Mutational analysis of a minibinder against the toxin RelE

The target was the bacterial addiction module toxin RelE.

Target sequence: MMYKVKLTAKAKKELKQISRRHQLALGQIFDELKEAPDLGKPLGRELTGKFSYRISVYRIVYKVNEKDKIVYITTAGHRSIAYGKRK

Starting binder sequence: SDPFAKLKGKEGKTFKKLMDLLADLKKDNEKARKSRVKITIDGKSVSFKLGGDEKTIARKIAAVALKMNDSELVRLRLKLVDAAFRAVDQ

Co-folded model of the target and the binder:
């Protein structure tokens, strides 16, 4: 079963700050999420309901709408900034 | 000649797209092209030089992919992307 992958405005902005070749590689991860939205690790505490996938120094945070079959990428950047709350 | 033709469903198109991504990532990067990739998934291994002959690389990947279930195939593709990331960033 195939999901659609959508990026939030925040995630799109973060993605543009990454090198073009890394953007292409992260795009492959987004494509894999279309078929396997459970690839990521479930997050807890204040991020419960979201998932995380790590590659190299980057991290993707996303949530899944199973009714509409949509994966929303909410964060896509360097893993130290992907948390948002660890300032 | 399509080395991935025997893969089921949409896997053939997915691996062809992945090969194009790998080619783009290593283009004009001599250190990356000299890097050797080795991936082992559940006892199934593939090894190649990233800058090697593209058809040979595709055949090696296809041969191991034919022995893999859907979960292993996802892991294979993700490990290939990760290996290319590391080779480009070295």
């Amino acid at each position: 079963m195939m999901y659609k992958v959508k990026l939030t405005a925040k995630a799109k902005k973060e993605l543009k700050q990454i090198s073009r070749r890394h953007q292409l590689a992260l795009g492959q991860i987004f494509d894999e999420l279309k078929e396997a939205p459970d690839l990521g690790k479930p997050l807890g505490r204040e991020l419960t309901g979201k998932f995380s996938y790590r590659i190299s120094v980057y991290r993707i945070v996303y949530k899944v709408n199973e009714k509409d079959k949509i994966v929303y990428i909410t964060t896509a950047g360097h893993r130290s900034i992907a948390y948002g709350k660890r300032k | 000649s399509d080395p991935f033709a025997k893969l089921k469903g949409k896997e053939g198109k997915t691996f062809k797209k992945l090969m194009d991504l790998l080619a783009d990532l290593k283009k004009d990067n001599e250190k990356a092209r000299k890097s050797r990739v080795k991936i082992t998934i559940d006892g199934k291994s593939v090894s190649f030089k990233l800058g090697g002959d593209e058809k040979t690389i595709a055949r090696k990947i296809a041969a191991v992919a034919l022995k893999m279930n859907d979960s292993e195939l996802v892991r294979l593709r993700l490990k290939l992307v990760d290996a290319a990331f590391r080779a480009v960033d070295q």

All structures and effects on binding were computed, and none was measured.

The first mutant carried L78I, in helix 4 of the binder, where the leucine lay against target residues I29, E32, L39 and Y53. In the prediction, L78I left complex formation essentially unaffected, and the starting design remained the baseline. Isoleucine reached the same residues, which suggested that this largely nonpolar patch accepted a differently branched side chain of the same size.

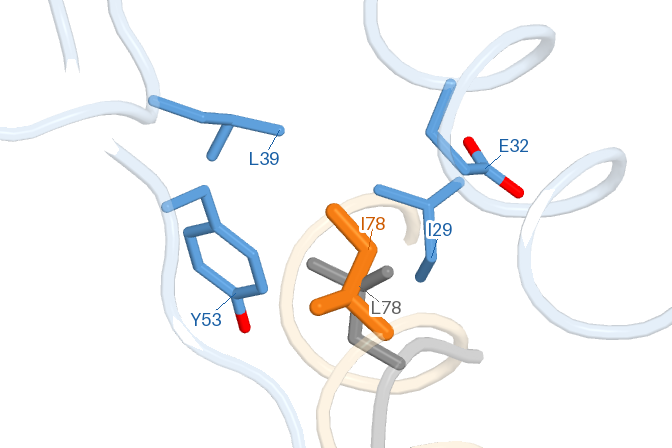
L78I with target residues I29, E32, L39 and Y53, showing the old side chain in gray, the new one in orange and the target residues in blue. Dashes in these pictures mark polar contacts in a single prediction; only those that persist from model to model count as bonds in the text.

L78Y replaced the same leucine, between target I29, E32, L39 and Y53, with a hydroxyl-bearing aromatic ring. Introducing it gave a decline in predicted binding. The complex could not be modelled reliably, so no new contacts could be assigned. Tyrosine may have been too bulky for the space that leucine filled.

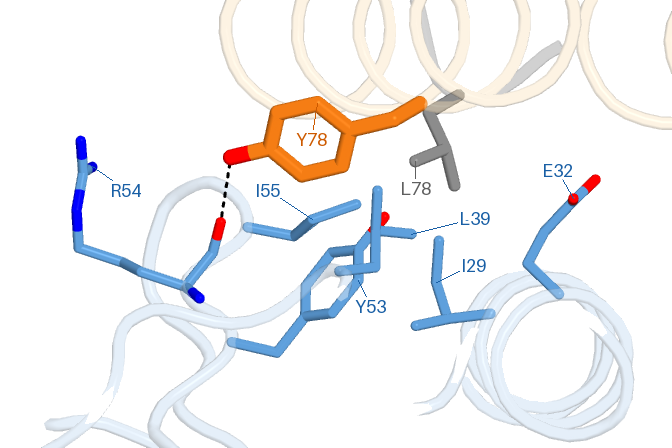
L78Y with target residues I29, E32, L39, Y53, R54 and I55.

F85Q altered a phenylalanine farther along helix 4 that rested on target H22, A25, I55 and Y58. With F85Q in place, the target was predicted to be engaged less well than by the baseline. No dependable bound structure emerged, but a flexible, polar glutamine would plausibly cover these rings and aliphatic groups less effectively than phenylalanine.

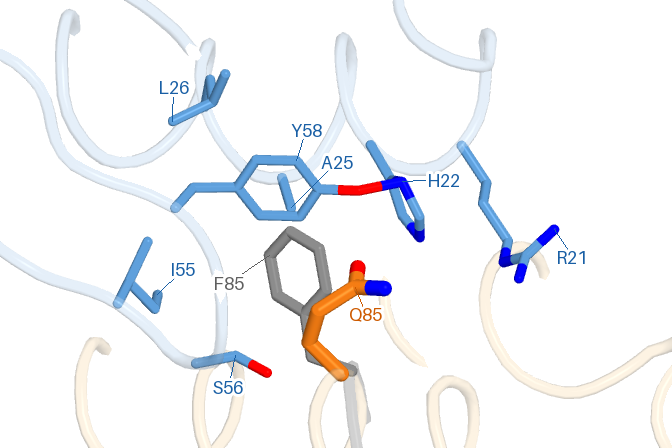
F85Q with nearby target residues, including H22, A25, I55 and Y58.

L25V shortened a leucine in binder helix 1 that touched target R21. Under this mutant, the computed interaction with the target was about the same, and the mutation was not kept. Valine still reached R21. Elsewhere, binder L18 replaced binder L21 against target Q28, and binder L78 lost contact with target I29. The smaller aliphatic side chain apparently sufficed beside the arginine.

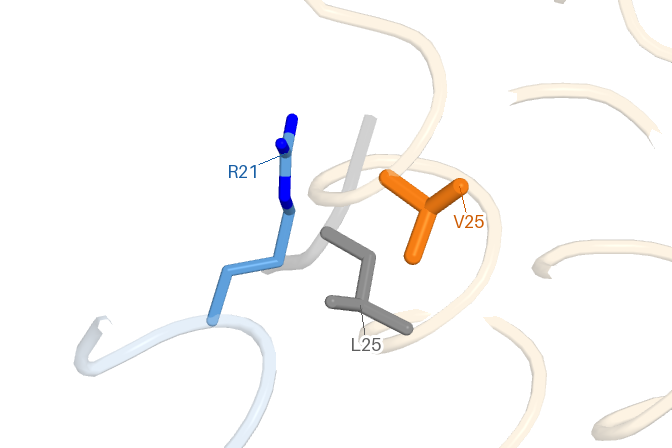
L25V beside target residue R21.

K10F+F85H changed a helix 1 lysine that only grazed target M2, together with the phenylalanine lying on target H22, A25, I55 and Y58. These mutations within the binder were predicted to disfavor binding to the target. The bound arrangement was uncertain, and neither mutation was tested alone. The result was consistent with F85Q in pointing to a cost for a more polar residue at position 85, although K10F may have contributed.

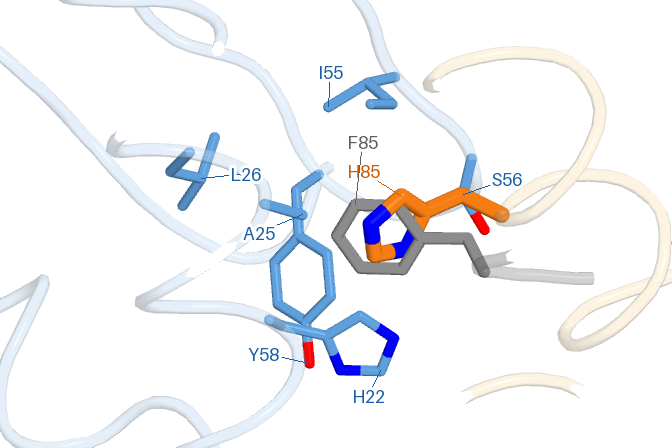
The F85H mutation with target residues H22, A25, L26, I55, S56 and Y58.

L78F put phenylalanine in place of the leucine that contacted target I29, E32, L39 and Y53. Predicted binding with L78F worsened. As with tyrosine, the binder could not be placed on the target with confidence. Because both aromatic residues fared worse while isoleucine was tolerated, the size or shape of the ring was a likelier cause than the tyrosine hydroxyl.

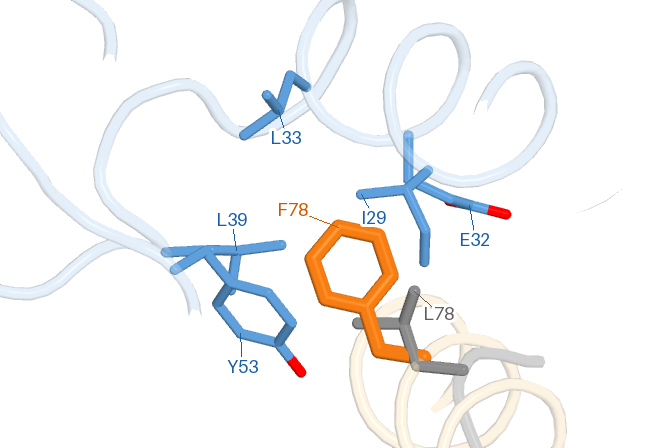
L78F with target residues I29, E32, L33, L39 and Y53.

F85Q+V88W replaced the phenylalanine on target H22, A25, I55 and Y58, along with a valine one helical turn away that had no consistent target contact. The pair likely left complex formation about unchanged, according to the prediction, and was not carried forward. Binder Q85 lay against target H22, A25 and I55, with a hydrogen bond to H22 and a backbone hydrogen bond to S56, while binder W88 leaned on target R21. Since F85Q alone had fared worse, the tryptophan appeared to compensate, perhaps by laying its broad ring against the arginine.

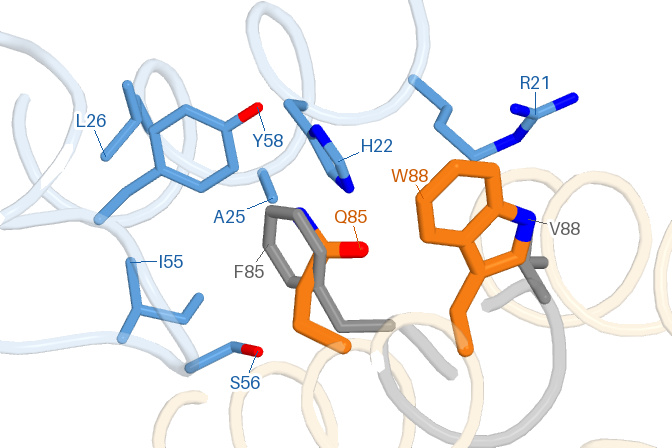
F85Q+V88W with surrounding target residues, including R21, H22, A25, I55 and S56.

V81I lengthened a helix 4 valine whose only target partner was I55. Introducing it produced a large improvement in predicted binding, and this mutant became the baseline. Isoleucine kept the contact with target I55 and also reached Q28 and I29. The extra carbon probably filled a gap between the target's helix and strand. In helix 1, binder D24 gained a backbone hydrogen bond to target R21 and binder L25 met target H22, suggesting a closer fit beyond the mutated site.

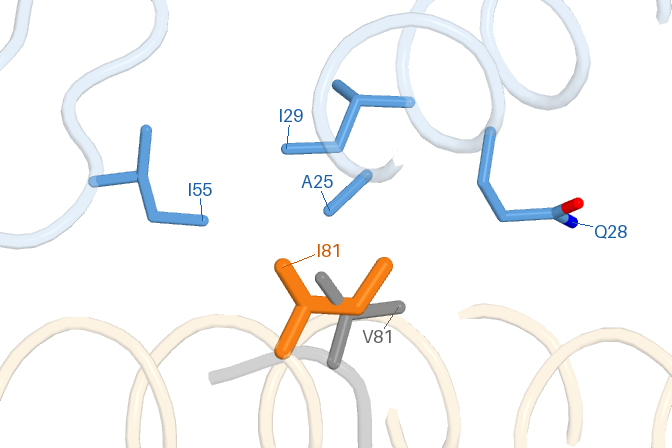
V81I with target residues A25, Q28, I29 and I55.

D24V removed a helix 1 aspartate that lay against target R21 and held it through both a salt bridge and a backbone hydrogen bond. With D24V in place, modelled engagement of the target was far worse than for the baseline. Valine preserved the packing and the backbone bond but could not pair with the positive charge, the likely main cost. Binder L25 and D89 also lost interactions with target H22.

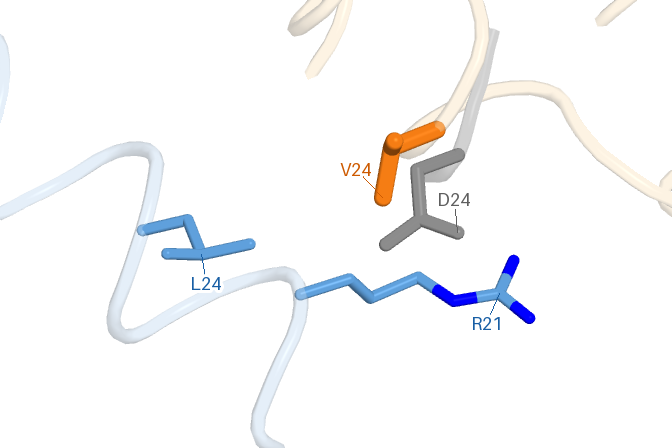
D24V with target residues R21 and L24.

D82T+V88L changed two positions in helix 4. Binder D82 had touched target I55 and hydrogen-bonded to the backbone of S56, whereas binder V88 had only brushed target H22. Under this mutant, interaction with the target was predicted to be strongly disfavored. T82 lacked the hydrogen bond and scarcely reached I55. L88 settled against target R21 and H22, while binder D24 and L25 lost their packing against R21. Either loss of the aspartate's anchor or displacement of helix 1 by the leucine could have been responsible.

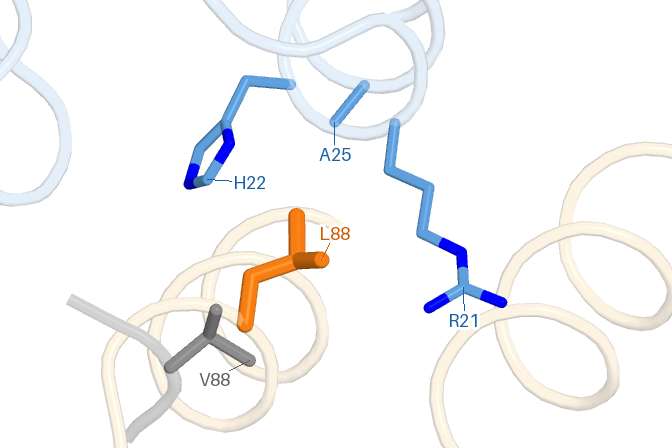
The V88L mutation with target residues R21, H22 and A25.

D70K+V74R placed two positive charges toward the start of helix 4. Binder D70 had made no lasting target contact, and V74 had rested on target E32 and L39. The two mutations were computed to favor binding, and they joined V81I in the baseline. K70 formed a salt bridge with target E35. R74 formed salt bridges with target E32 and E35 and lay along E32, A36 and L39. Better charge complementarity with this acidic patch was the likely explanation, though this mutant did not separate the two contributions.

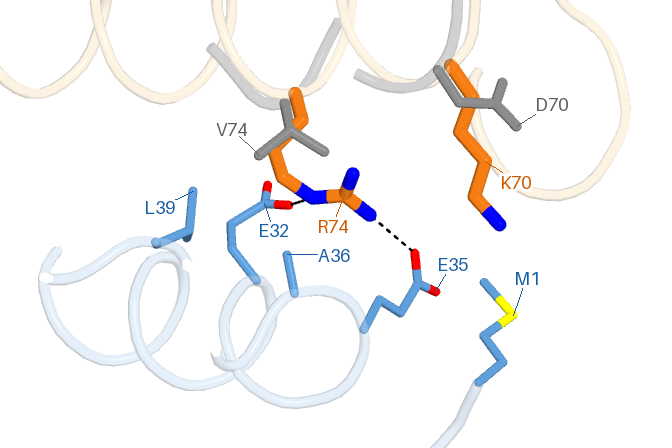
D70K+V74R with target residues M1, E32, E35, A36 and L39.

L25Q+R86Q substituted glutamine for the helix 1 leucine touching target R21 and H22 and for a helix 4 arginine touching target S56. Introducing the pair brought a steep decline in predicted binding. Q25 stayed against R21 and hydrogen-bonded to its backbone but no longer reached H22, and Q86 had no stable partner. The salt bridges from binder D24 to target R21 and from binder K70 to target E35 also disappeared. The new hydrogen bond apparently did not offset these losses, which could not be assigned to either mutation alone.

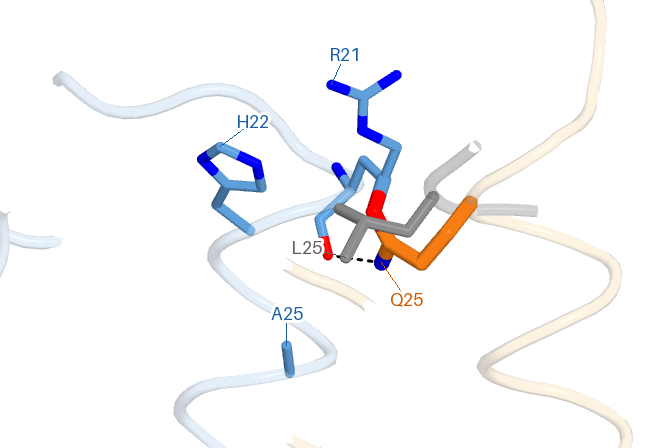
The L25Q mutation with target residues R21, H22 and A25.

K27E reversed the charge of a binder loop residue that sat against target R21 and made a backbone hydrogen bond to it, despite their like charges. With K27E in place, the target was predicted to be engaged about as well as by the baseline, which was retained. E27 kept the backbone bond and formed a salt bridge with R21, but binder D28 lost its own. One ion pair seemed simply to have replaced another.

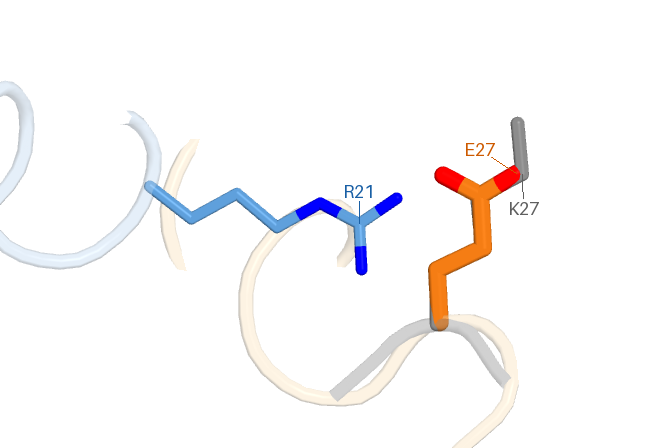
K27E beside target residue R21.

L78I+D82E combined two conservative changes in helix 4, at the leucine contacting target I29, E32, L39 and Y53 and at the aspartate contacting target I55 and the S56 backbone. Under this mutant, the modelled interaction was disfavored. I78 touched only E32 and L39, E82 hydrogen-bonded to Y53 instead of S56, and binder I81 lost contact with target I55. The earlier tolerance of L78I pointed toward the longer glutamate as the cause, but that test had used a different baseline, and isoleucine packed less fully here.

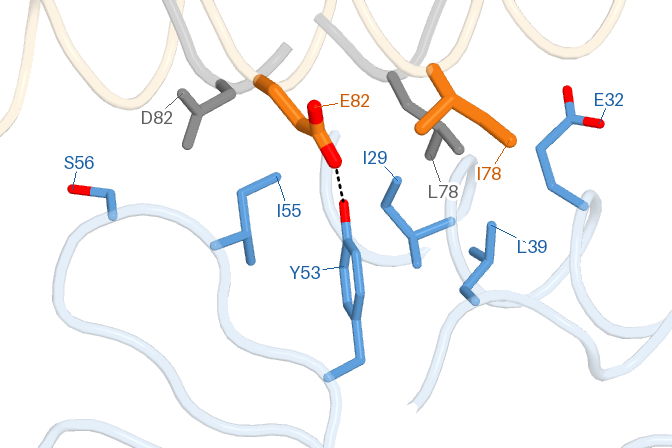
L78I+D82E with target residues I29, E32, L39, Y53, I55 and S56.

K70L+R74Y replaced the binder lysine paired with target E35 and the binder arginine that bridged target E32 and E35 while touching A36 and L39. These changes within the binding region were predicted to disfavor binding strongly. L70 made no persistent contact. Y74 lay against E35, A36 and L39 and hydrogen-bonded to E35, but neither position retained a salt bridge. Loss of charge pairing probably accounted for much of the decline, and the distant bridge between binder D24 and target R21 was lost as well.

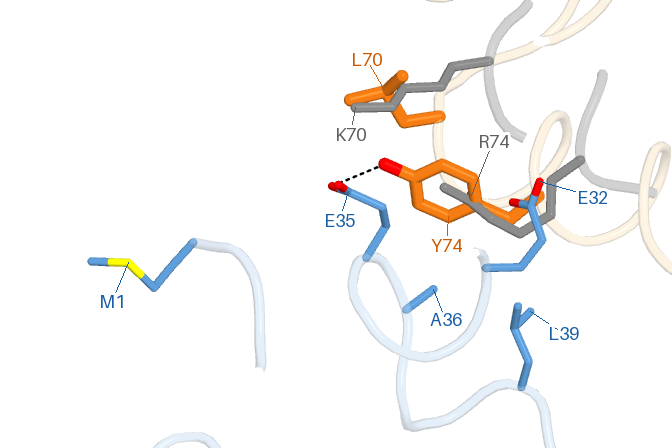
K70L+R74Y with target residues M1, E32, E35, A36 and L39.

L25A+K27S shortened the binder leucine on target R21 and H22 and the loop lysine alongside R21. Computed binding with this pair worsened greatly. A25 no longer held contact with the target, while S27 hydrogen-bonded to R21. Salt bridges from binder K17 to target D31 and from binder K70 to target E35 were also lost. Together with the earlier tolerance of valine, this suggested that position 25 needed some nonpolar bulk, although an effect of K27S could not be excluded.

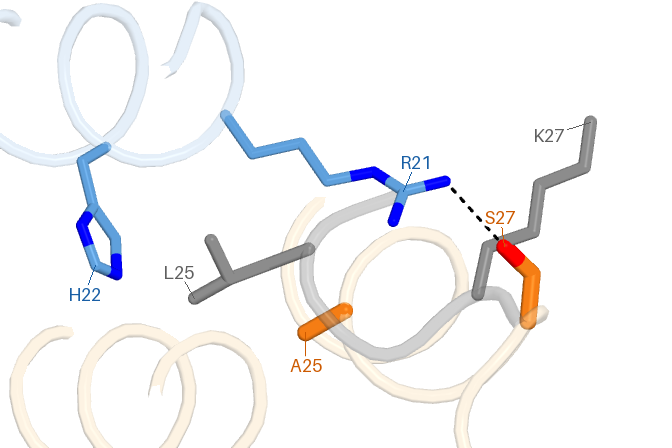
L25A+K27S with target residues R21 and H22.

K70T exchanged the helix 4 lysine that paired with target E35 for a small, neutral residue. It was expected to leave complex formation about unchanged, and the baseline stood. Threonine had no regular target contact, so the lysine's salt bridge appeared dispensable, perhaps because binder R74 also paired with E35. By inference, position 74 mattered more in the double mutants at these sites, although removing the negative charge of D70 may also have helped.

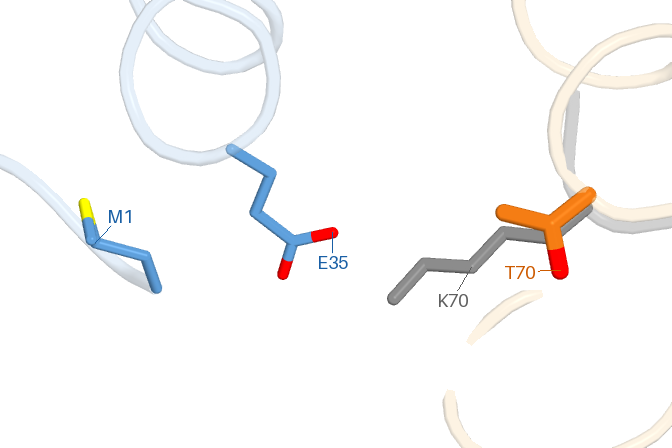
K70T with target residues M1 and E35.

K70R replaced the same lysine, opposite target E35, with another basic residue. Introducing it gave no appreciable shift in predicted binding, and it was not adopted. Arginine maintained the salt bridge. The similar results for lysine, threonine and arginine suggested that this position was permissive.

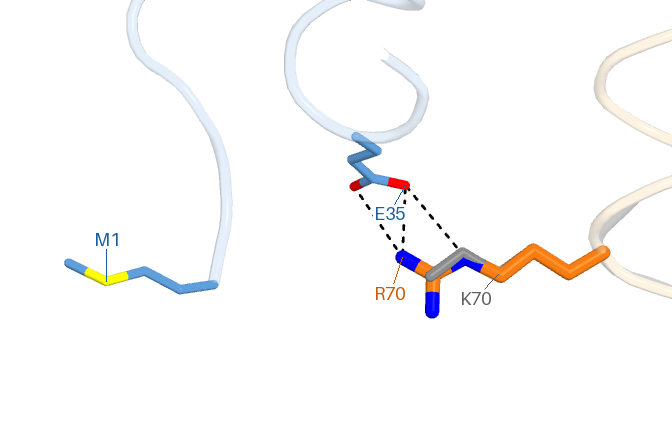
K70R with target residues M1 and E35.

The best design overall was D70K+V74R+V81I. It was predicted to bind far better than the starting design, and its interface was modelled with confidence.

Final binder sequence: SDPFAKLKGKEGKTFKKLMDLLADLKKDNEKARKSRVKITIDGKSVSFKLGGDEKTIARKIAAVALKMNKSELRRLRLKLIDAAFRAVDQ

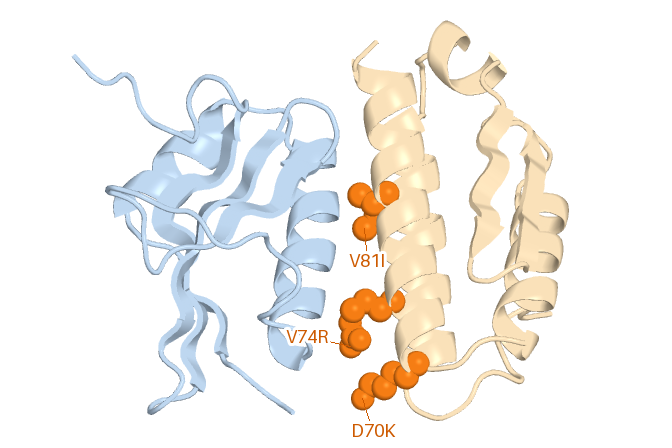
The whole final complex, with the target in pale blue, the binder in pale orange and the side chains that differ from the start as orange spheres.

Taken together, the predictions favored a binder whose helix 4 fitted nonpolar side chains closely against the target's helix and strand. Isoleucine at binder position 81, spanning target Q28, I29 and I55, gave the clearest gain. Position 78 suited leucine, with isoleucine tolerated in the starting design and aromatic rings disfavored. Position 85 suited phenylalanine against target H22, A25, I55 and Y58, and glutamine matched it only when accompanied by tryptophan at position 88.

Around this core, the predictions favored complementary charges: arginine at binder position 74 facing target E32 and E35, and aspartate at position 24 facing target R21. Position 70 accepted lysine, arginine or threonine, and a further acid at position 27 added no predicted benefit. Less certainly, because the evidence came largely from double mutants, they favored an aliphatic residue larger than alanine at position 25 and an aspartate at position 82 to reach the backbone of target S56. The changes to avoid were a ring at position 78, an uncompensated polar residue at 85, loss of the charge at 24, and removal of both positive charges at 70 and 74.